The target, an ECF-subfamily RNA polymerase sigma-70 factor from Chitinophaga: MNQLRTSKIEKNWHLLAGGDREGLYECFDLFYDDLFRLGVALYRDVDLVQGCINELFLELWKIRERLKEVQNIQQYVITIFKRLLYKASNGAKVVLFDEAVHMELTQSSYEEMLIALQTDEGLKAKLQVAMKQLSGRQMQLVQMRFYEGRGFKEMAEVTGLTERTIYNTLHNALQVLRKEMD

The starting design, a 71-residue minibinder: MSEDERLAKRLHEDMSPEDLFIIALILILQNPDPDRIFREFREAFRANPNADVEELEKILSEVMARARERQ

Predicted structure:
Amino acid sequence: MNQLRTSKIEKNWHLLAGGDREGLYECFDLFYDDLFRLGVALYRDVDLVQGCINELFLELWKIRERLKEVQNIQQYVITIFKRLLYKASNGAKVVLFDEAVHMELTQSSYEEMLIALQTDEGLKAKLQVAMKQLSGRQMQLVQMRFYEGRGFKEMAEVTGLTERTIYNTLHNALQVLRKEMD
Amino acid sequence: MSEDERLAKRLHEDMSPEDLFIIALILILQNPDPDRIFREFREAFRANPNADVEELEKILSEVMARARERQ
Repeated sequence: MNQLRTSKIEKNWHLLAGGDREGLYECFDLFYDDLFRLGVALYRDVDLVQGCINELFLELWKIRERLKEVQNIQQYVITIFKRLLYKASNGAKVVLFDEAVHMELTQSSYEEMLIALQTDEGLKAKLQVAMKQLSGRQMQLVQMRFYEGRGFKEMAEVTGLTERTIYNTLHNALQVLRKEMD
Repeated sequence: MSEDERLAKRLHEDMSPEDLFIIALILILQNPDPDRIFREFREAFRANPNADVEELEKILSEVMARARERQ
């Protein structure tokens, strides 16, 4: 994991693994909200969940020299966290709140966003403003890349742009969307 | 590794799942039948609840391919 998450997680994980306390603190901040939501969904006990989050990061510090070998950072963190929750709950089984509950909560978050888009005038208006901030070329390349599924070489052939220009234009489009949706 | 593959990998490394999700919503809203496409995307995501950016992109591509075939 994951190379598909933000570069902030990977950077600070490697700092943590090298013994940098700022890396530990940043990883704590980056993971806290997700771990808190997962833990409360599984156990409905805020004090238990907060204690387990603290214990998780103390354990990560203790084993920090082994963390460079971790490939899927998020899954590794979640796996340890679930084990700590299970132990702290006095071995109470969480079959009813295990993988099925976790999957439904993750799915529910995105599904709620999709439903809100259909019913929430504010979110729709915000997306419309963001779309208007993209240049015509930015929108064209976003459509070619993500709607049409074209590779950079094919996009270059169609548009006459270099592959590097296409990358830079898409990267800049991401920055525009991040700013407008912040 | 080709430049195409290197640039695609670099773009994915710079993306979050939230970035791709916002792109998906924007693209769906520009289509003539957005409610149908939203439903299809939601159903495909439900089948892959822990999708990362690459998997979300694949899901989006498949949903959009079906939308293009209907046009």

The site was mostly helical. Binder helix 1 lay against target F152 and Y167, while helix 2 covered a nonpolar surface that included target L117, L127 and F146. Helix 3 met the target from Q107 to Q118, and helix 4 ran alongside target R145 to E148.

All structures and binding effects here were computational predictions, not measurements. Each candidate carried one swap in the template, meaning the best binder so far.

## Candidate 1: L11W

Binder L11, in helix 1, rested against target F152, Y167 and L170. With L11W, predicted binding held steady versus the template. Tryptophan kept those neighbors and reached target F146 and L174, but the wider contact brought no evident advantage, and leucine stayed.

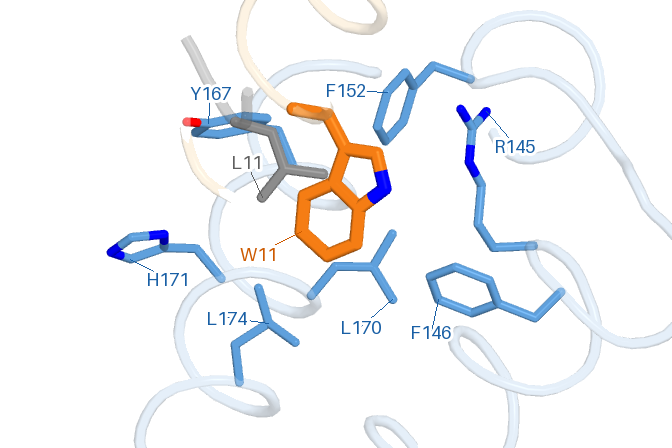
L11W near target F146, F152 and Y167, with the old side chain gray, the new one orange and target residues blue. Here and below, any dashes link polar atoms that lie close in one sampled model; the discussion ignores those that don't recur across predictions.

## Candidate 2: D14E

Binder D14, in helix 1, touched target H171 and hydrogen-bonded to Y167 and, through its backbone, R178. Consider D14E, which tended to leave modelled binding alone. Glutamate preserved both bonds and added one to target H171, so either acid seemed to fit. The swap was not kept.

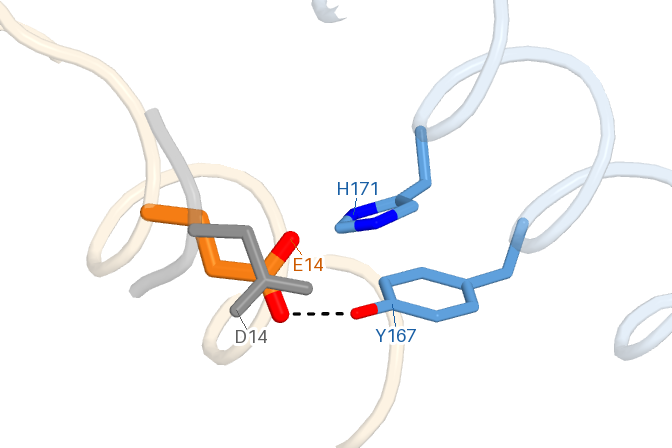
D14E beside target Y167 and H171.

## Candidate 3: L11Y

L11Y replaced the binder leucine lying against target F152, Y167 and L170. Judged against the template, this variant's predicted hold was far looser. It could not be placed reliably on the target. Bulk alone seemed an unlikely cause, since tryptophan was tolerated; burying tyrosine's polar hydroxyl may have been the cost.

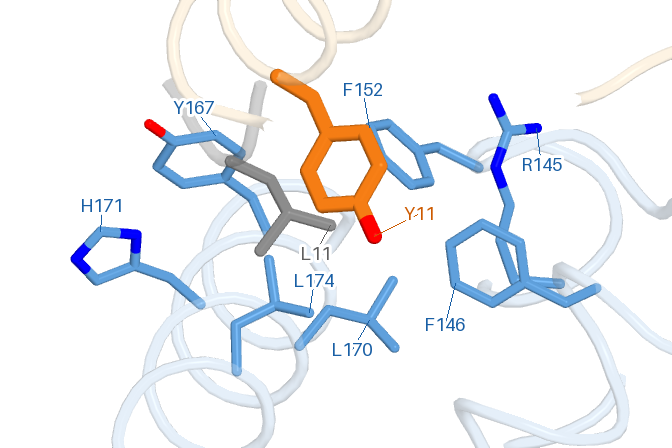
L11Y among target F152, Y167 and L170.

## Candidate 4: D35L

Binder D35, in helix 3, only grazed target Q118. The D35L variant showed essentially unchanged computed binding. Leucine met target M113, but the binder shifted, and its L25 and F38 lost target L117 while its F21 lost Y110. Gains and losses may have cancelled, and aspartate stayed.

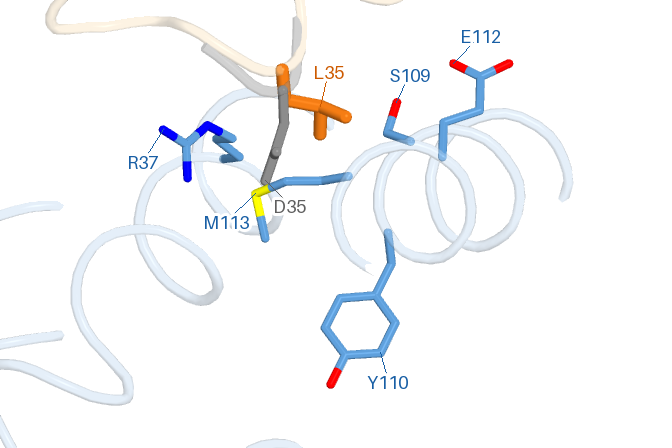
D35L near target Y110 and M113, with the old binder overlaid on the new pose.

## Candidate 5: D19E

Binder D19, in helix 2, leaned on target R178 and formed a salt bridge with it. With D19E, predicted binding deteriorated. The bridge survived but the close packing did not, suggesting that an extra methylene spoiled the fit despite the conserved charge.

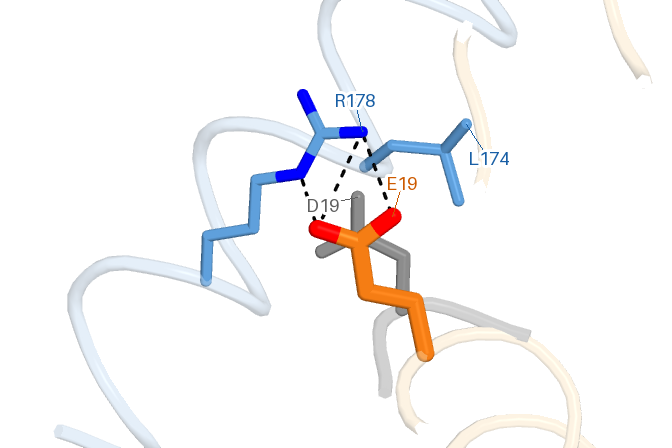
D19E beside target L174 and R178.

## Candidate 6: S61V

Binder S61, in helix 4, made only marginal contact with target G149. Consider S61V, which improved predicted binding greatly. Valine settled against target F146 and G149, and binder A8 gained contact with target F152. A nonpolar side chain probably suited the aromatic ring better than serine's hydroxyl had. This candidate became the template.

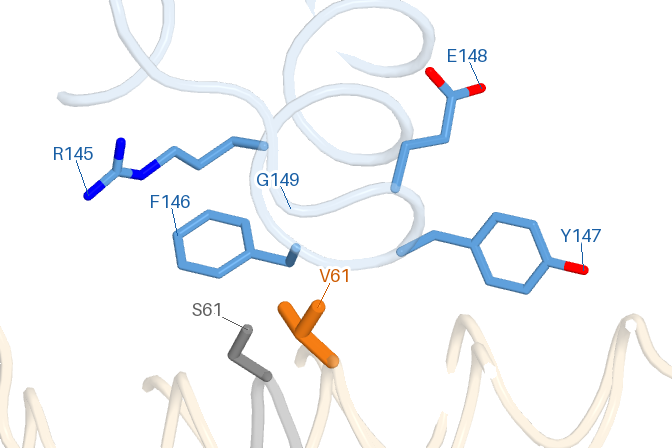
S61V alongside target R145 to G149.

## Candidate 7: L20Y

L20Y changed a helix 2 residue that sat against target F146. Relative to the template, the variant's modelled hold was looser. Tyrosine still met F146, but the binder moved, separating its E57 from target F146, its V61 from G149 and its D14 from H171. The larger side chain probably crowded this patch.

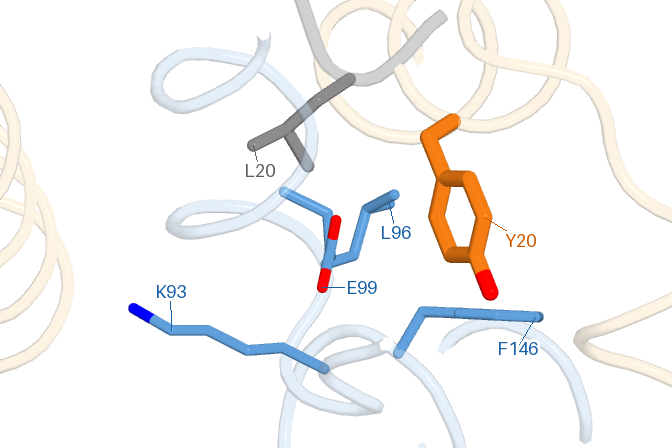
L20Y near target L96, E99 and F146, with the old binder overlaid on the new pose.

## Candidate 8: L29I

Binder L29, in helix 2, contacted target L127. The L29I variant showed about the same predicted binding. Isoleucine touched target M131 instead, apparently an even trade of nonpolar partners, and binder E3 gained a salt bridge to target R164. The template kept leucine.

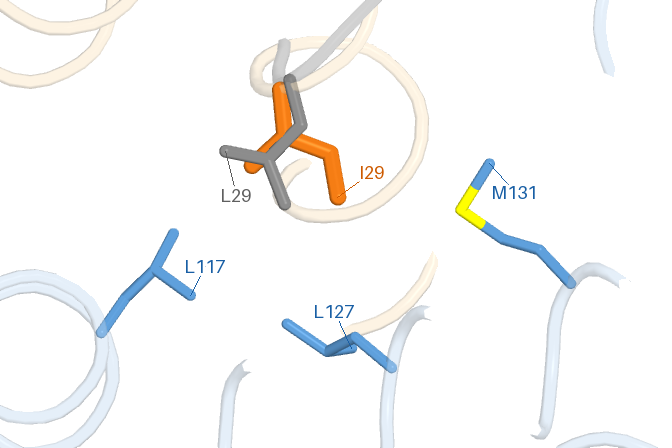
L29I among target L117, L127 and M131.

## Candidate 9: H12E

Binder H12, in helix 1, scarcely reached target R145. With H12E, computed binding deteriorated sharply. Glutamate formed a salt bridge with R145, yet helix 1 contacts rearranged, and binder D4 lost its hydrogen bond to the target F152 backbone. That disturbance, or competition with binder E57 for the arginine, may have outweighed the new pair.

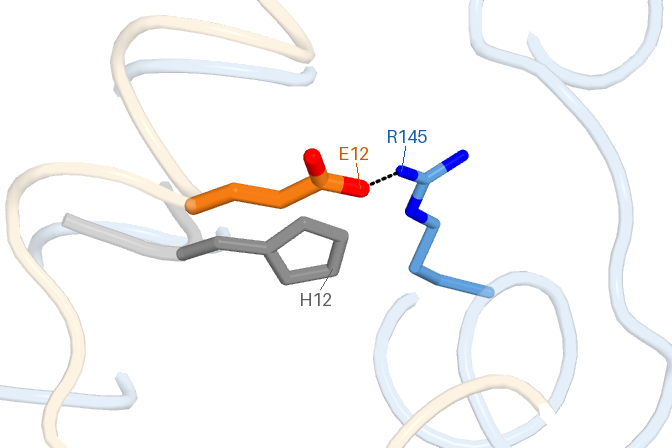
H12E beside target R145.

## Candidate 10: D19E

Binder D19 still lay against target R178 in a salt bridge. Consider D19E on the template carrying V61, where it worsened predicted binding greatly. Glutamate merely brushed target L174 and R178, and binder D14 lost its contacts with target H171 and R178. In both backgrounds, the shorter acid seemed better placed.

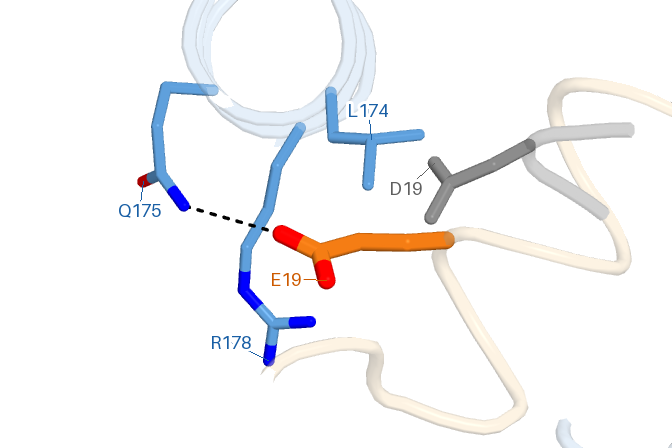
D19E near target L174, Q175 and R178.

## Candidate 11: F45V

F45V removed a helix 3 ring that rested on target Y110. Judged against the template, the variant's predicted hold was firmer. Valine touched both Y110 and target L114, although binder F38 lost target L117. The compact side chain may have seated more easily against this helix. The swap joined S61V in the template.

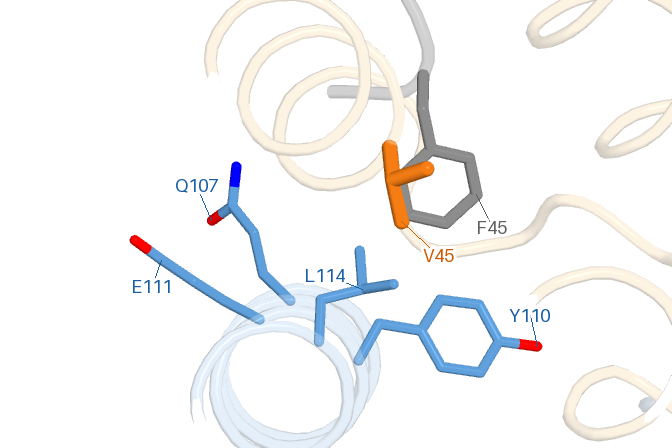
F45V facing target Q107, Y110, E111 and L114.

## Candidate 12: L56V

Binder L56, in helix 4, also lay against target Y110. The L56V variant showed greatly reduced modelled binding. Valine made no consistent target contact; binder F41 and V45 lost target L114, and binder I22 lost target L127. Leucine's reach probably supported the surrounding packing as well as its own contact.

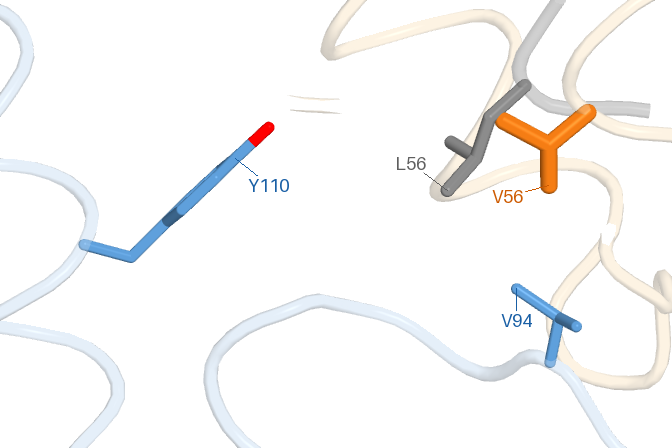
L56V near target V94 and Y110.

## Candidate 13: V61T

Binder V61 nestled against target F146 and G149. With V61T, predicted binding held steady. Threonine kept both contacts. Because it shares valine's shape and serine's hydroxyl, the earlier gain probably owed more to branched bulk than to lost polarity. Valine stayed.

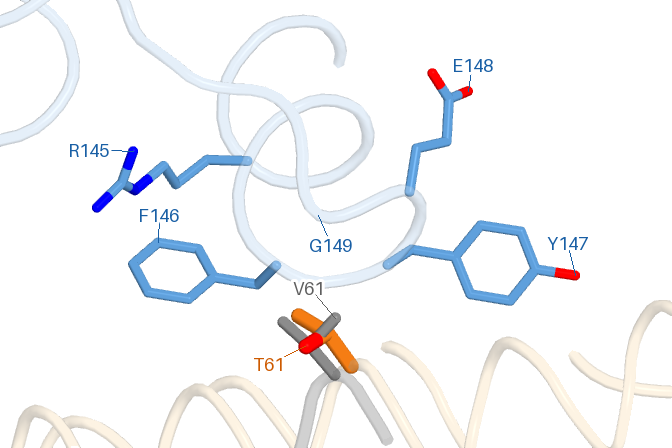
V61T alongside target R145 to G149.

## Candidate 14: L25A

Binder L25, in helix 2, touched target L117 and L127. Consider L25A, which improved computed binding. Alanine retained both partners, while binder F38 regained L117, binder D35 hydrogen-bonded to target Q118, and binder R42 formed a salt bridge with target E111. Some packing was lost, including binder V45 against target L114, but less bulk may have let helix 3 settle better. The swap entered the template.

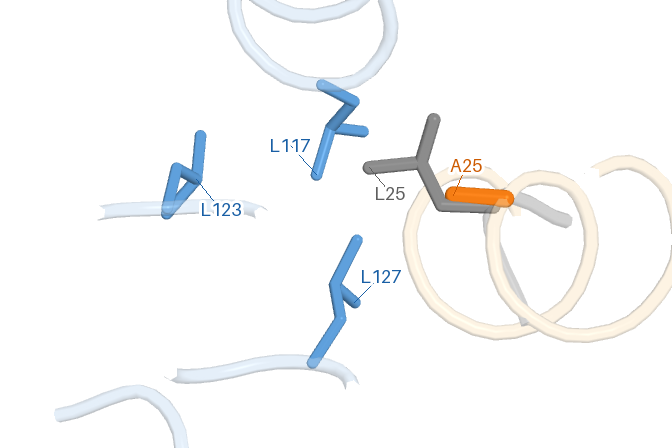
L25A among target L117, L123 and L127.

## Candidate 15: R6W

R6W replaced a helix 1 arginine close to the similarly charged target R164. Compared with the template, the predicted hold was neither firmer nor looser. Tryptophan hardly touched R164, and the repulsion it removed had probably been minor. The swap was not kept.

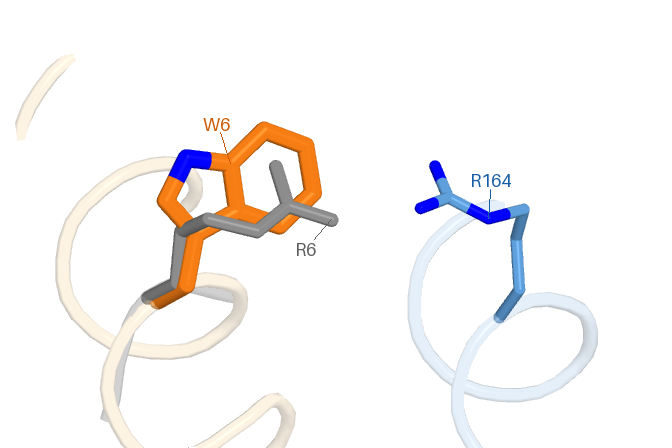
R6W beside target R164.

## Candidate 16: E3Q

Binder E3, early in helix 1, formed a salt bridge with target R164. The E3Q variant showed essentially unchanged predicted binding. Neutral glutamine only skimmed target E163 and R164, suggesting that the bridge contributed little, as is common near solvent. Glutamate stayed.

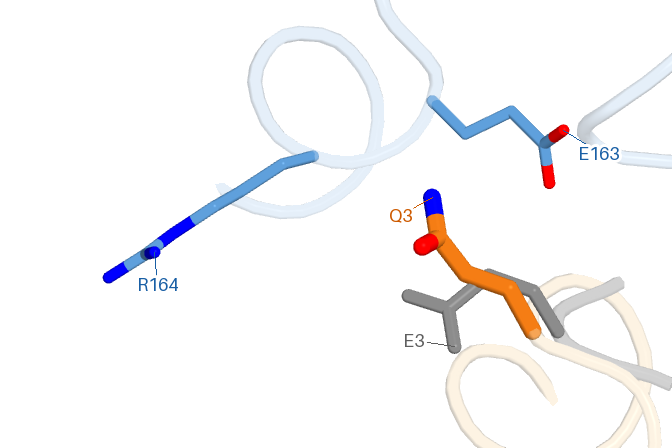
E3Q near target E163 and R164.

## Candidate 17: E3S

E3S replaced the same binder glutamate paired with target R164. Modelled binding held steady versus the template. Serine hydrogen-bonded to target E163 instead, so this position appeared to accept varied polar side chains. The template was unchanged.

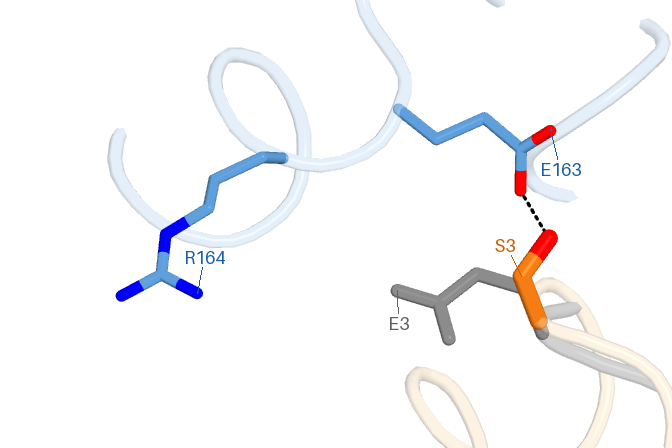
E3S near target E163 and R164.

## The best design and the target's preferences

The best design carried S61V, F45V and L25A, and was predicted to bind far better than the start, with a confidently modelled interface.

Its sequence: MSEDERLAKRLHEDMSPEDLFIIAAILILQNPDPDRIFREFREAVRANPNADVEELEKILVEVMARARERQ

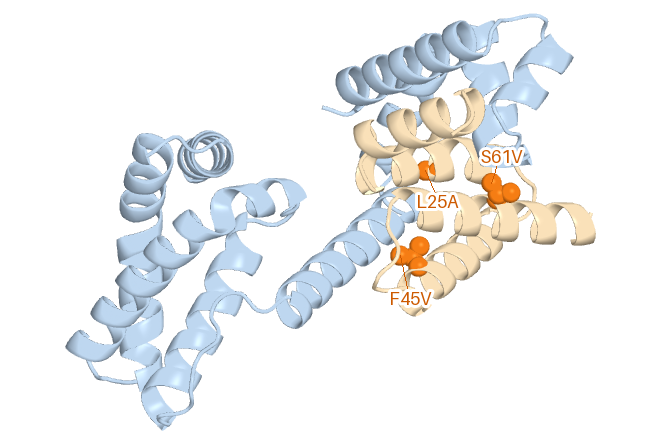
The final complex, with the target pale blue, the binder pale orange and the side chains changed by S61V, F45V and L25A as orange spheres.

The predictions favored a nonpolar center, with binder L20, I23 and L27 around target F146, and binder F21, I22 and I26 extending the contact. Binder L7 and L11 covered target F152 and Y167, while binder F38 and F41 met target L117 and L114. Fit seemed to matter more than size: the binder did best with a small branched residue at 61, valine at 45, alanine at 25 and the longer leucine at 56.

Among charged binder positions, the predictions favored aspartate at 19, facing target R178, whereas 3, 6 and 14 tolerated the swaps tried. They argued against tyrosine at binder 11 or 20, glutamate at 12 or 19, and valine at 56.